Student: The target is an L,D-transpeptidase catalytic domain-containing protein from Alicyclobacillaceae. Its sequence is: MNLRSAFLIGFFLLSGVTSLPASDSYIRIDKSENKLTYYYFNVPLRSFPVATGRLKEDTPIGTYGVVMMVKNPWYLKTNIAGGSPDNPLGVRWIGLDVPGTDGSKYGIHGTNRPELIGSHVSAGCVRMKNTDVTWLYDHVHPGTLVEIVD

The starting minibinder, of 94 residues, is: QKSFAERMRKMRKKMMKKMKKNFDENGTFEGVEYSKEDKKKMKKLRKEMKKYMKKNGFDPKDSEFLYRYKGKTVKFDEELEVFFDQLYPDDPDQ

The two are predicted to dock like this:
Amino acid sequence: MNLRSAFLIGFFLLSGVTSLPASDSYIRIDKSENKLTYYYFNVPLRSFPVATGRLKEDTPIGTYGVVMMVKNPWYLKTNIAGGSPDNPLGVRWIGLDVPGTDGSKYGIHGTNRPELIGSHVSAGCVRMKNTDVTWLYDHVHPGTLVEIVD
Amino acid sequence: QKSFAERMRKMRKKMMKKMKKNFDENGTFEGVEYSKEDKKKMKKLRKEMKKYMKKNGFDPKDSEFLYRYKGKTVKFDEELEVFFDQLYPDDPDQ
């Protein structure tokens, strides 16, 4: 562990915090690579393959905030229960505040079709394997910034 | 003749609009007052949702809904959580 890493760990332990504080975490999604990278204090901590929009404009480029987080979302369009292996949203929904929307239209979510990860196949959302989005959900919060680039 | 999903979407939009207004005025999503007509519609939708949950083996321990409004993650009224915990996203562009 280098000196900077030891300092940061010692700071958190000395403060008595049992969980990571609200931190300087953010997400960068590169549509050209179909890759999501989670940053913690500007360090690229983990990267995940994703699926993005079929058309260039389907997954809007920009910087957004996480405005909504849902465990085991129901797919109401066809009445598929949350947590069902048939649910096309998978096990998590991380909604984004894309202008003109409320976090229920564009988001980062799981999938029932993990074989499509790495493809440009969605209507606009960013899809992840269910294990990957579960990890991401546990490391973000409402207000986490999400940058979507080409 | 509207589907359950359409009736839930409409009610959730109304509820969210009122909760945002209450937050702007009073600093909380809790304690929003609804008309007698809306309370009747909410009661009916809650009953339909409970029936749907029972039919589909829903486990409330695995539900969670977090929402950010004006720099805060906000707490919902307990009576209203059922409308949100399992029913978002409303119209995703998956």

Where does it sit?

Tutor: One binder strand pairs with target Val67 to Lys71, while its helices and tail meet the target loops around Trp74, Lys105 and Cys125. All structures and binding changes here are computed predictions, not measurements.

Student: Binder Arg9 has no steady contact, and Asp85 grazes target Val70 and Lys71. How should the variant with R9E and D85M rank against the start?

Tutor: Far above it in predicted binding, so it becomes the current lead. The pose shifts, and Met85 rests against target Trp74 with a backbone hydrogen bond, while Glu9 only brushes target Lys105. A nonpolar side chain probably suits the tryptophan ring better, though neither mutation is tested alone.

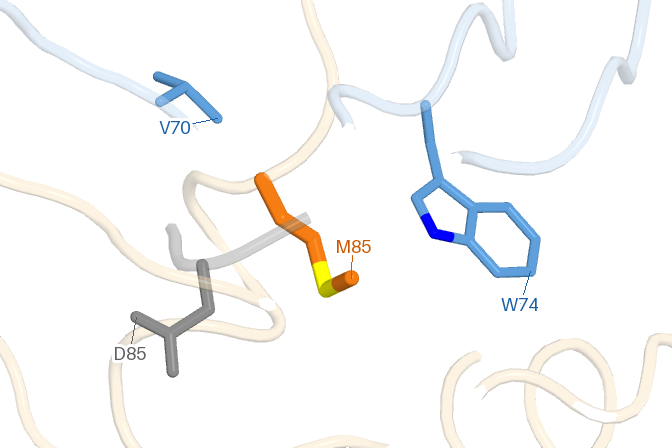
D85M near target Val70 and Trp74, with the old side chain gray, the new one orange and target residues blue. These views use one predicted model apiece and draw its polar contacts as dashes; some don't hold up in repeat predictions, and the text doesn't count them.

Student: Binder Glu64 hydrogen-bonds to target Lys71 and Tyr137, and Tyr67 lies against target Val67 and Met68. Do E64L and Y67R strengthen or weaken the complex?

Tutor: They are predicted to weaken it greatly. No reliable pose emerges, so disruption of the strand pairing is only a guess.

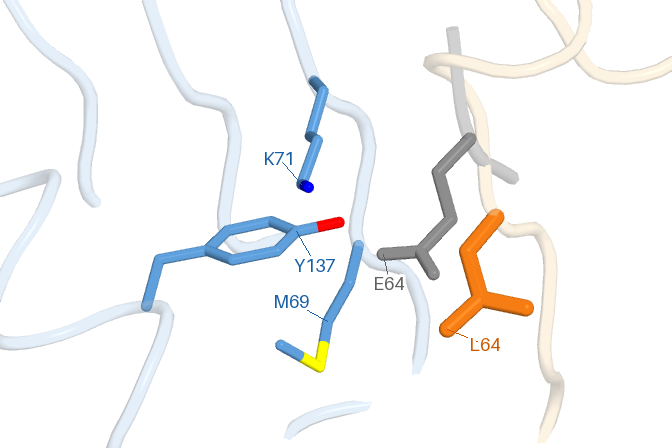
E64L beside target Met69, Lys71 and Tyr137.

Student: Binder Arg68 pairs with target Val67, and Gln94 touches target Pro88. Do E64Y, R68I, M85Y and Q94Y give better affinity?

Tutor: No, much poorer predicted affinity. Tyr94 gains hydrogen bonds to target His109 and Arg127, but Tyr64 pairs with target Met69 instead of Lys71, Ile68 loses its backbone bond, and Tyr85 hardly reaches target Trp74. The slipped strand may outweigh the tail's gains.

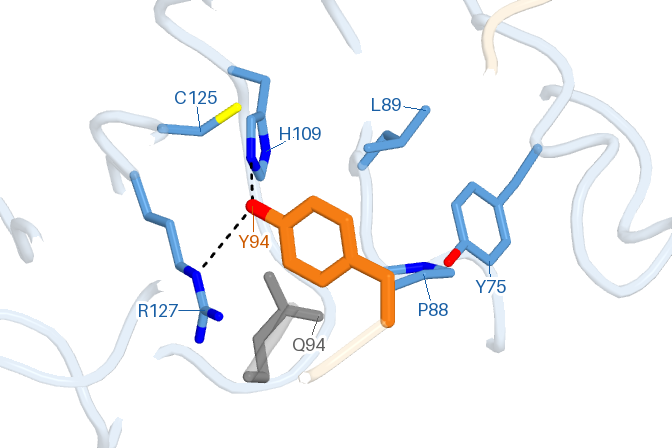
Q94Y near target Tyr75, His109 and Arg127, with the old binder laid onto the new pose.

Student: Binder Gln86 touches target Trp74 and Leu76. Where does Q86G with Q94D rank?

Tutor: Below the current lead in predicted binding. Gly86 only skims those residues, and Asp94 leaves target Pro88 for a faint contact with Arg113. Lost packing may be the cost, despite new hydrogen bonds elsewhere.

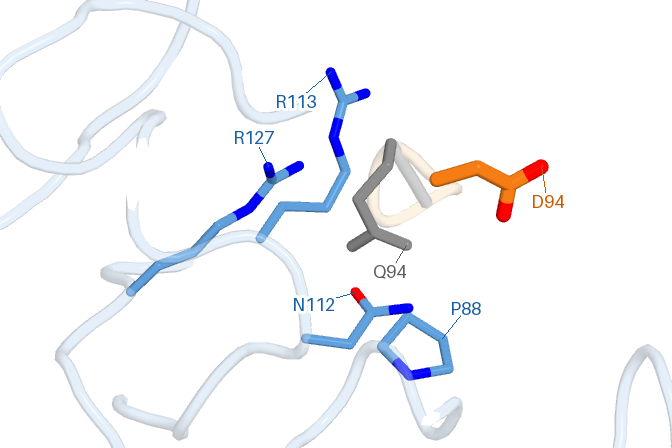
Q94D near target Pro88 and Arg113.

Student: Binder Phe65 covers target Met68 and Val70, along the strand from binder Arg68. What do F65R and R68P do to the complex?

Tutor: They weaken it sharply in the prediction, leaving no trustworthy pose. Proline lacks the amide hydrogen used in strand pairing, and arginine brings charge to a nonpolar patch, so either could be responsible.

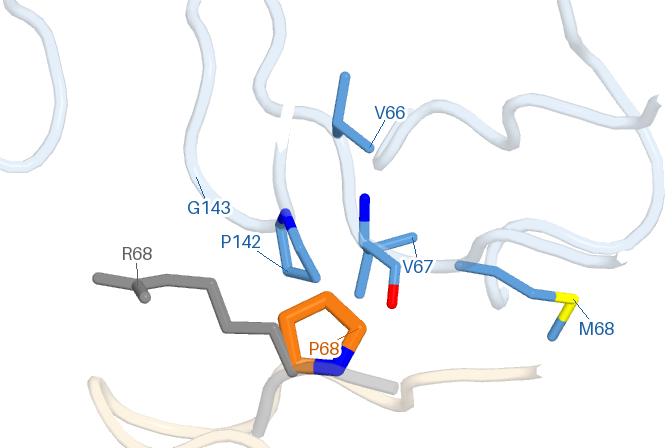
R68P near target Val67 and Pro142, with the variant laid onto the earlier design's pose.

Student: Binder Leu87 nestles among target Pro73, Leu89, Trp93 and Ser104, and Tyr88 meets target Leu76 and Lys77. Do E64R, Y67L, L87V and Y88F improve affinity?

Tutor: No, computed affinity is far poorer. In a shifted pose, Arg64 and Leu67 scarcely reach the target, and Val87 keeps only target Trp93, although Phe88 holds target Leu76. Strand and loop both seem to loosen.

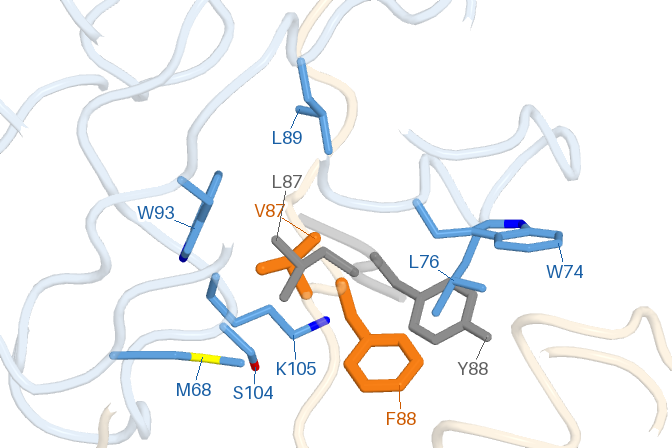
L87V and Y88F near target Leu76, Trp93 and Lys105.

Student: Binder Lys20 grazes target Asp102, Tyr52 and Met85 touch target Trp74, and Leu66 meets target Met69 and Pro142. How does the variant with K20R, Y52L, L66Y and M85I rank?

Tutor: Above the current lead in predicted binding, so all four mutations carry forward. Arg20, Leu52 and Tyr66 keep the same partners, while Ile85 adds target Val70. Its branched side chain may fit more snugly, but the credit cannot be separated.

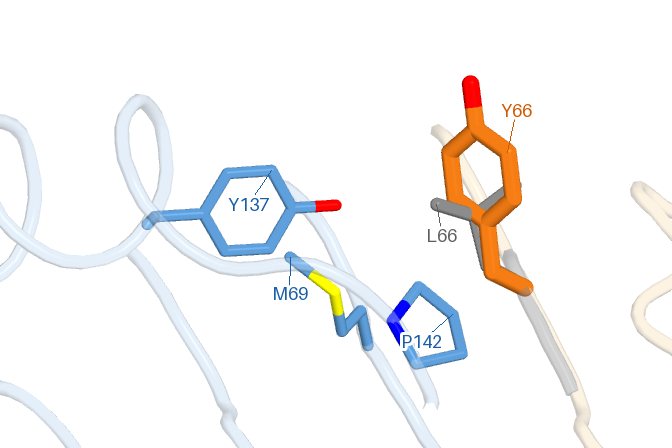
L66Y beside target Met69, Tyr137 and Pro142.

Student: Binder Arg12 brushes target Met68, Asp102 and Ser104. Does R12T, with Y66W at that new tyrosine, strengthen or weaken the complex?

Tutor: It weakens the modelled complex greatly. Trp66 keeps the tyrosine's partners, Thr12 has no steady contact, and some packing on target Val70, Trp74 and Leu76 disappears. The bigger ring might nudge the binder, but the local contacts explain little.

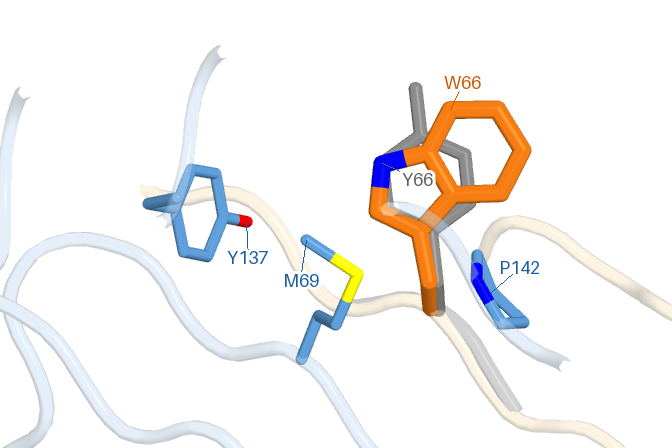
Y66W beside target Met69, Tyr137 and Pro142.

Student: Binder Asp91 forms a salt bridge with target Arg127 and hydrogen-bonds to target Ala123. Do F65V, R68N, I85F and D91A give better affinity?

Tutor: No, poorer predicted affinity. Ala91 loses those bonds, Val65 loses target Met68, and Phe85 loses target Trp74, though Asn68 retains the backbone pairing. Both polar and nonpolar losses probably contribute.

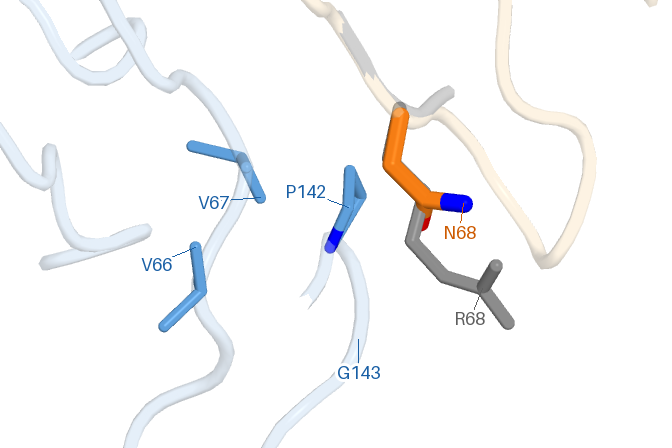
R68N near target Val67, Pro142 and Gly143.

Student: Binder Gln86 and Tyr88 both lean on target Leu76. Where does Q86P with Y88L rank?

Tutor: Far below the current lead in computed binding. Pro86 moves to target Trp93 and Ser104, Leu88 makes only glancing contacts, and binder Ile85 loses its backbone bond to target Trp74. Proline's rigidity may reshape the loop.

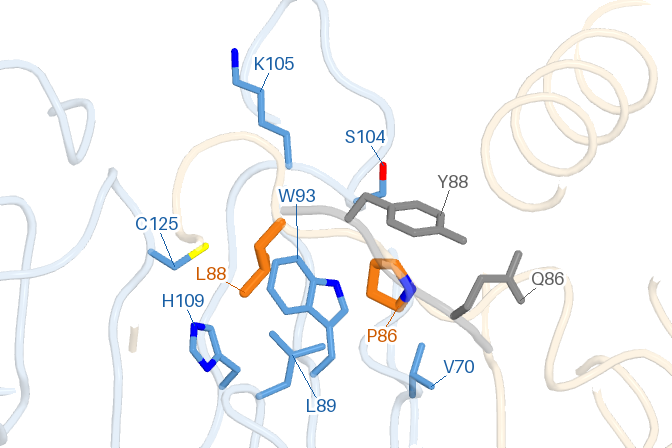
Y88L and Q86P near target Trp93, Ser104 and Lys105.

Student: Binder Met49 lies against target Trp74. What do M49E, F65I, Q86E and Y88G do to the complex?

Tutor: They are expected to weaken it severely. The pose shifts: Glu49 has no steady partner, Ile65 keeps only target Val70, Glu86 meets target Lys77, and Gly88 pairs with target Ser104. Stripping nonpolar cover from target Trp74 plausibly hurts.

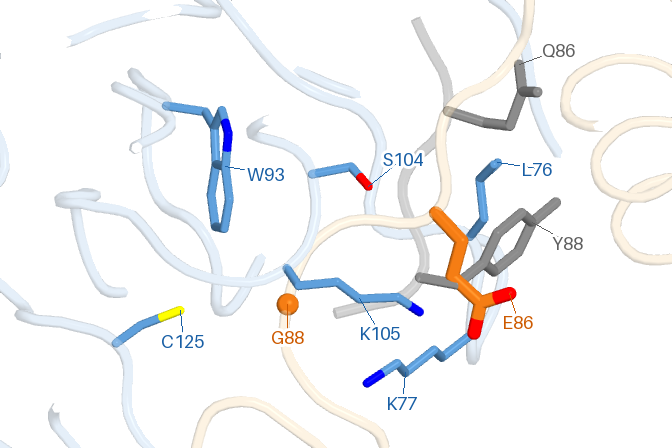
Y88G and Q86E near target Leu76, Lys77 and Ser104, with the old binder laid onto the new pose.

Student: Binder Asp62 hydrogen-bonds through its backbone to target Asn72. Do D62L, R68K, Y88F and D91F improve affinity?

Tutor: No, predicted affinity is far poorer, with no dependable pose to explain it. Phenylalanine cannot replace binder Asp91's salt bridge, which is one possible cause.

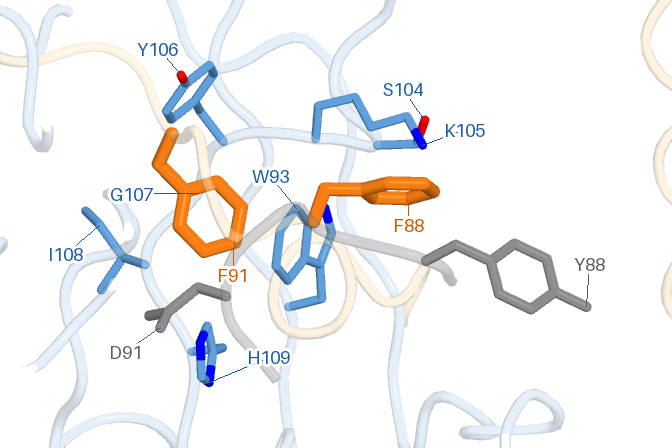
D91F and Y88F near target Trp93, Lys105 and His109, with the variant laid onto the earlier design's pose.

Student: Binder Phe65 and Leu87 both occupy largely nonpolar patches. How does F65V with L87A rank?

Tutor: Far below the current lead in predicted binding. Val65 retains only target Val70, and Ala87 only target Trp93, losing the backbone bond to target Trp74. The smaller side chains probably underfill these patches.

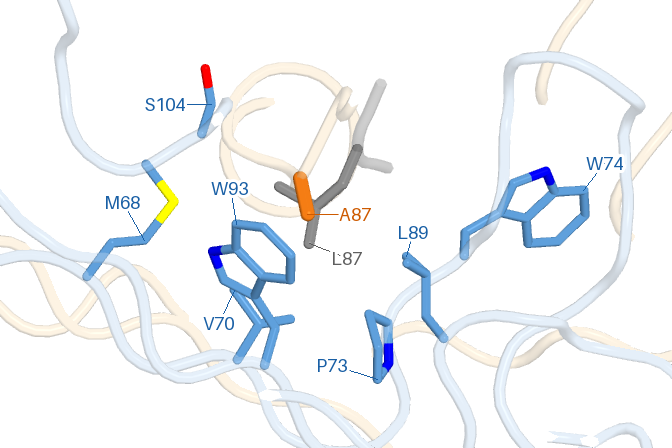
L87A among target Pro73, Trp74, Leu89 and Trp93.

Student: Binder Tyr67 touches target Met68, and Asp91 bridges to target Arg127. Do Y67F and D91L strengthen or weaken the complex?

Tutor: They weaken the predicted complex greatly. The pose shifts, and neither new residue holds a steady contact. Losing the carboxylate is a likely cause, though the missing hydroxyl may matter too.

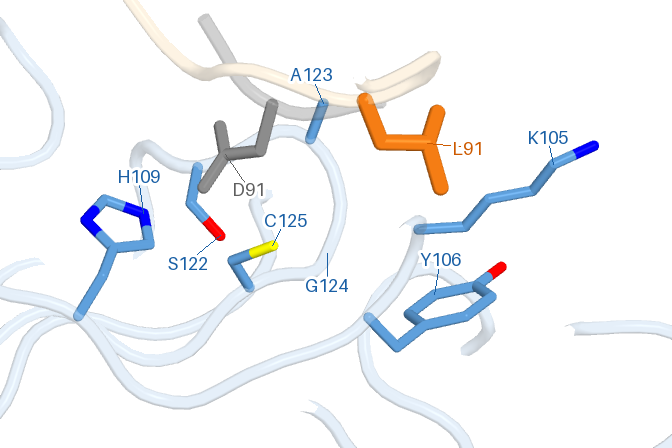
D91L near target Ser122, Ala123 and Cys125.

Student: Binder Ala5 touches target Leu76, Ser63 grazes target Lys71, and Asp90 pairs with target Lys105. Do A5F, S63Y, D90E and D91M give better affinity?

Tutor: No, much poorer computed affinity. The binder cannot be placed reliably, so crowding by the new rings and loss of the salt bridge remain conjectures.

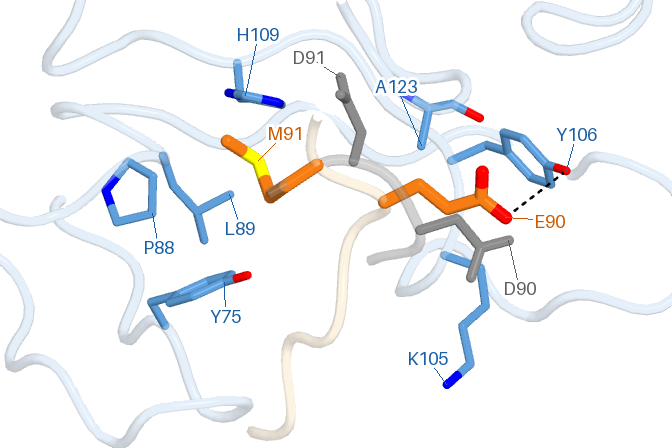
D91M and D90E near target Lys105, His109 and Ala123.

Student: Binder Phe58 spans target Asn72, Trp74 and Gly82. Where does the variant with F58V, F65G, Y67M and I85Y rank?

Tutor: Far below the current lead in modelled binding. Val58 keeps only target Trp74, Gly65 and Met67 just skim the target strand, and Tyr85 keeps its backbone bond without the packing. Backbone bonds apparently need side-chain support.

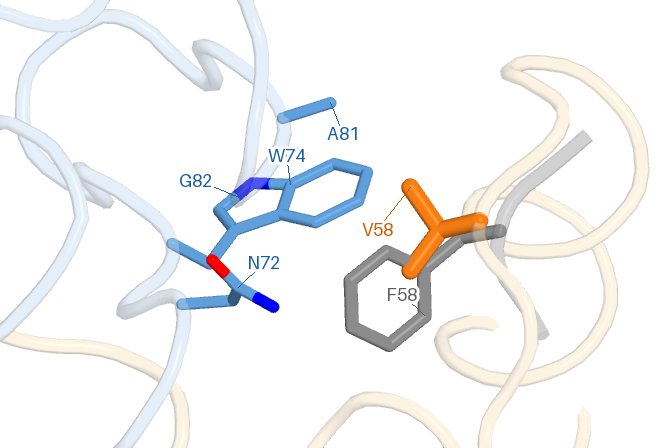
F58V near target Asn72, Trp74 and Gly82.

Student: Binder Phe4 rests on target Leu76, and Asp93 forms a salt bridge with target Arg127. What do F4I, F58Q, E64G and D93L do to the complex?

Tutor: They are predicted to weaken it greatly. Ile4 loses contact, Gly64 loses target Tyr137, and Leu93 trades the salt bridge for target Tyr75 and Pro88. A new hydrogen bond from Gln58 to target Gly82 seemingly cannot compensate.

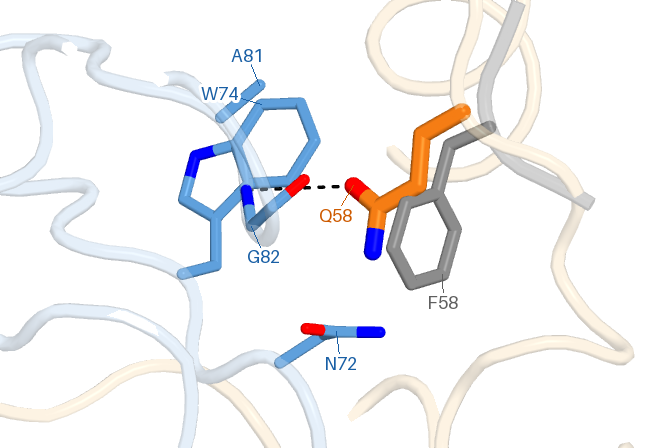
F58Q near target Asn72, Trp74 and Gly82.

Student: Binder Phe58 touches target Trp74, and Leu87 pairs with that residue's backbone. Do F58I and L87Y improve affinity?

Tutor: No, expected affinity is far poorer. The pose shifts, with Ile58 on target Gly82 and Gly83, Tyr87 touching only target Ser104, and neither holding target Trp74. Tyrosine may be too large for a pocket that valine and alanine seemed to underfill.

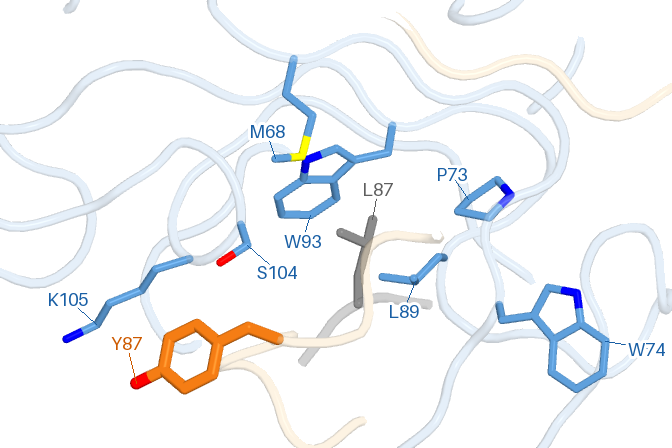
L87Y among target Trp74, Leu89, Trp93 and Ser104.

Student: Which design ranks best overall?

Tutor: The one carrying R9E, K20R, Y52L, L66Y and D85I, predicted to bind far better than the start, with a confidently modelled interface: QKSFAERMEKMRKKMMKKMRKNFDENGTFEGVEYSKEDKKKMKKLRKEMKKLMKKNGFDPKDSEFYYRYKGKTVKFDEELEVFFIQLYPDDPDQ

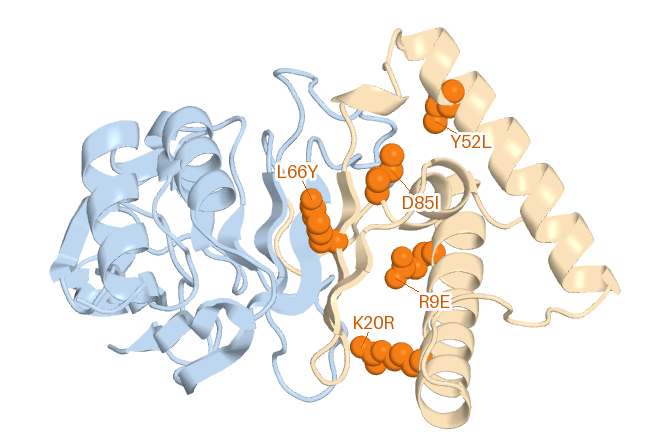
The final complex, with the target pale blue, the binder pale orange and side chains that differ from the start as orange spheres.

Student: What does this target want from a binder?

Tutor: The mutations came in groups, so individual preferences are inferences. The predictions favor a binder strand paired with target Val67 to Lys71, with Glu64 bonding to target Tyr137, Phe65 and Tyr67 covering target Met68, and Tyr66 and Arg68 reaching target Pro142.

They also favor nonpolar cover for target Trp74, from binder Met49, Phe58 and an aliphatic residue at 85, and for target Leu76, from binder Phe4 and Tyr88. Binder position 87 suits leucine, and aspartates at 91 and 93 complement target Arg127.

They disfavor variants that shrink the binder's nonpolar anchors, remove those acidic groups, or place proline at 68 or 86, tryptophan at 66, or aromatic rings at 85 or 87.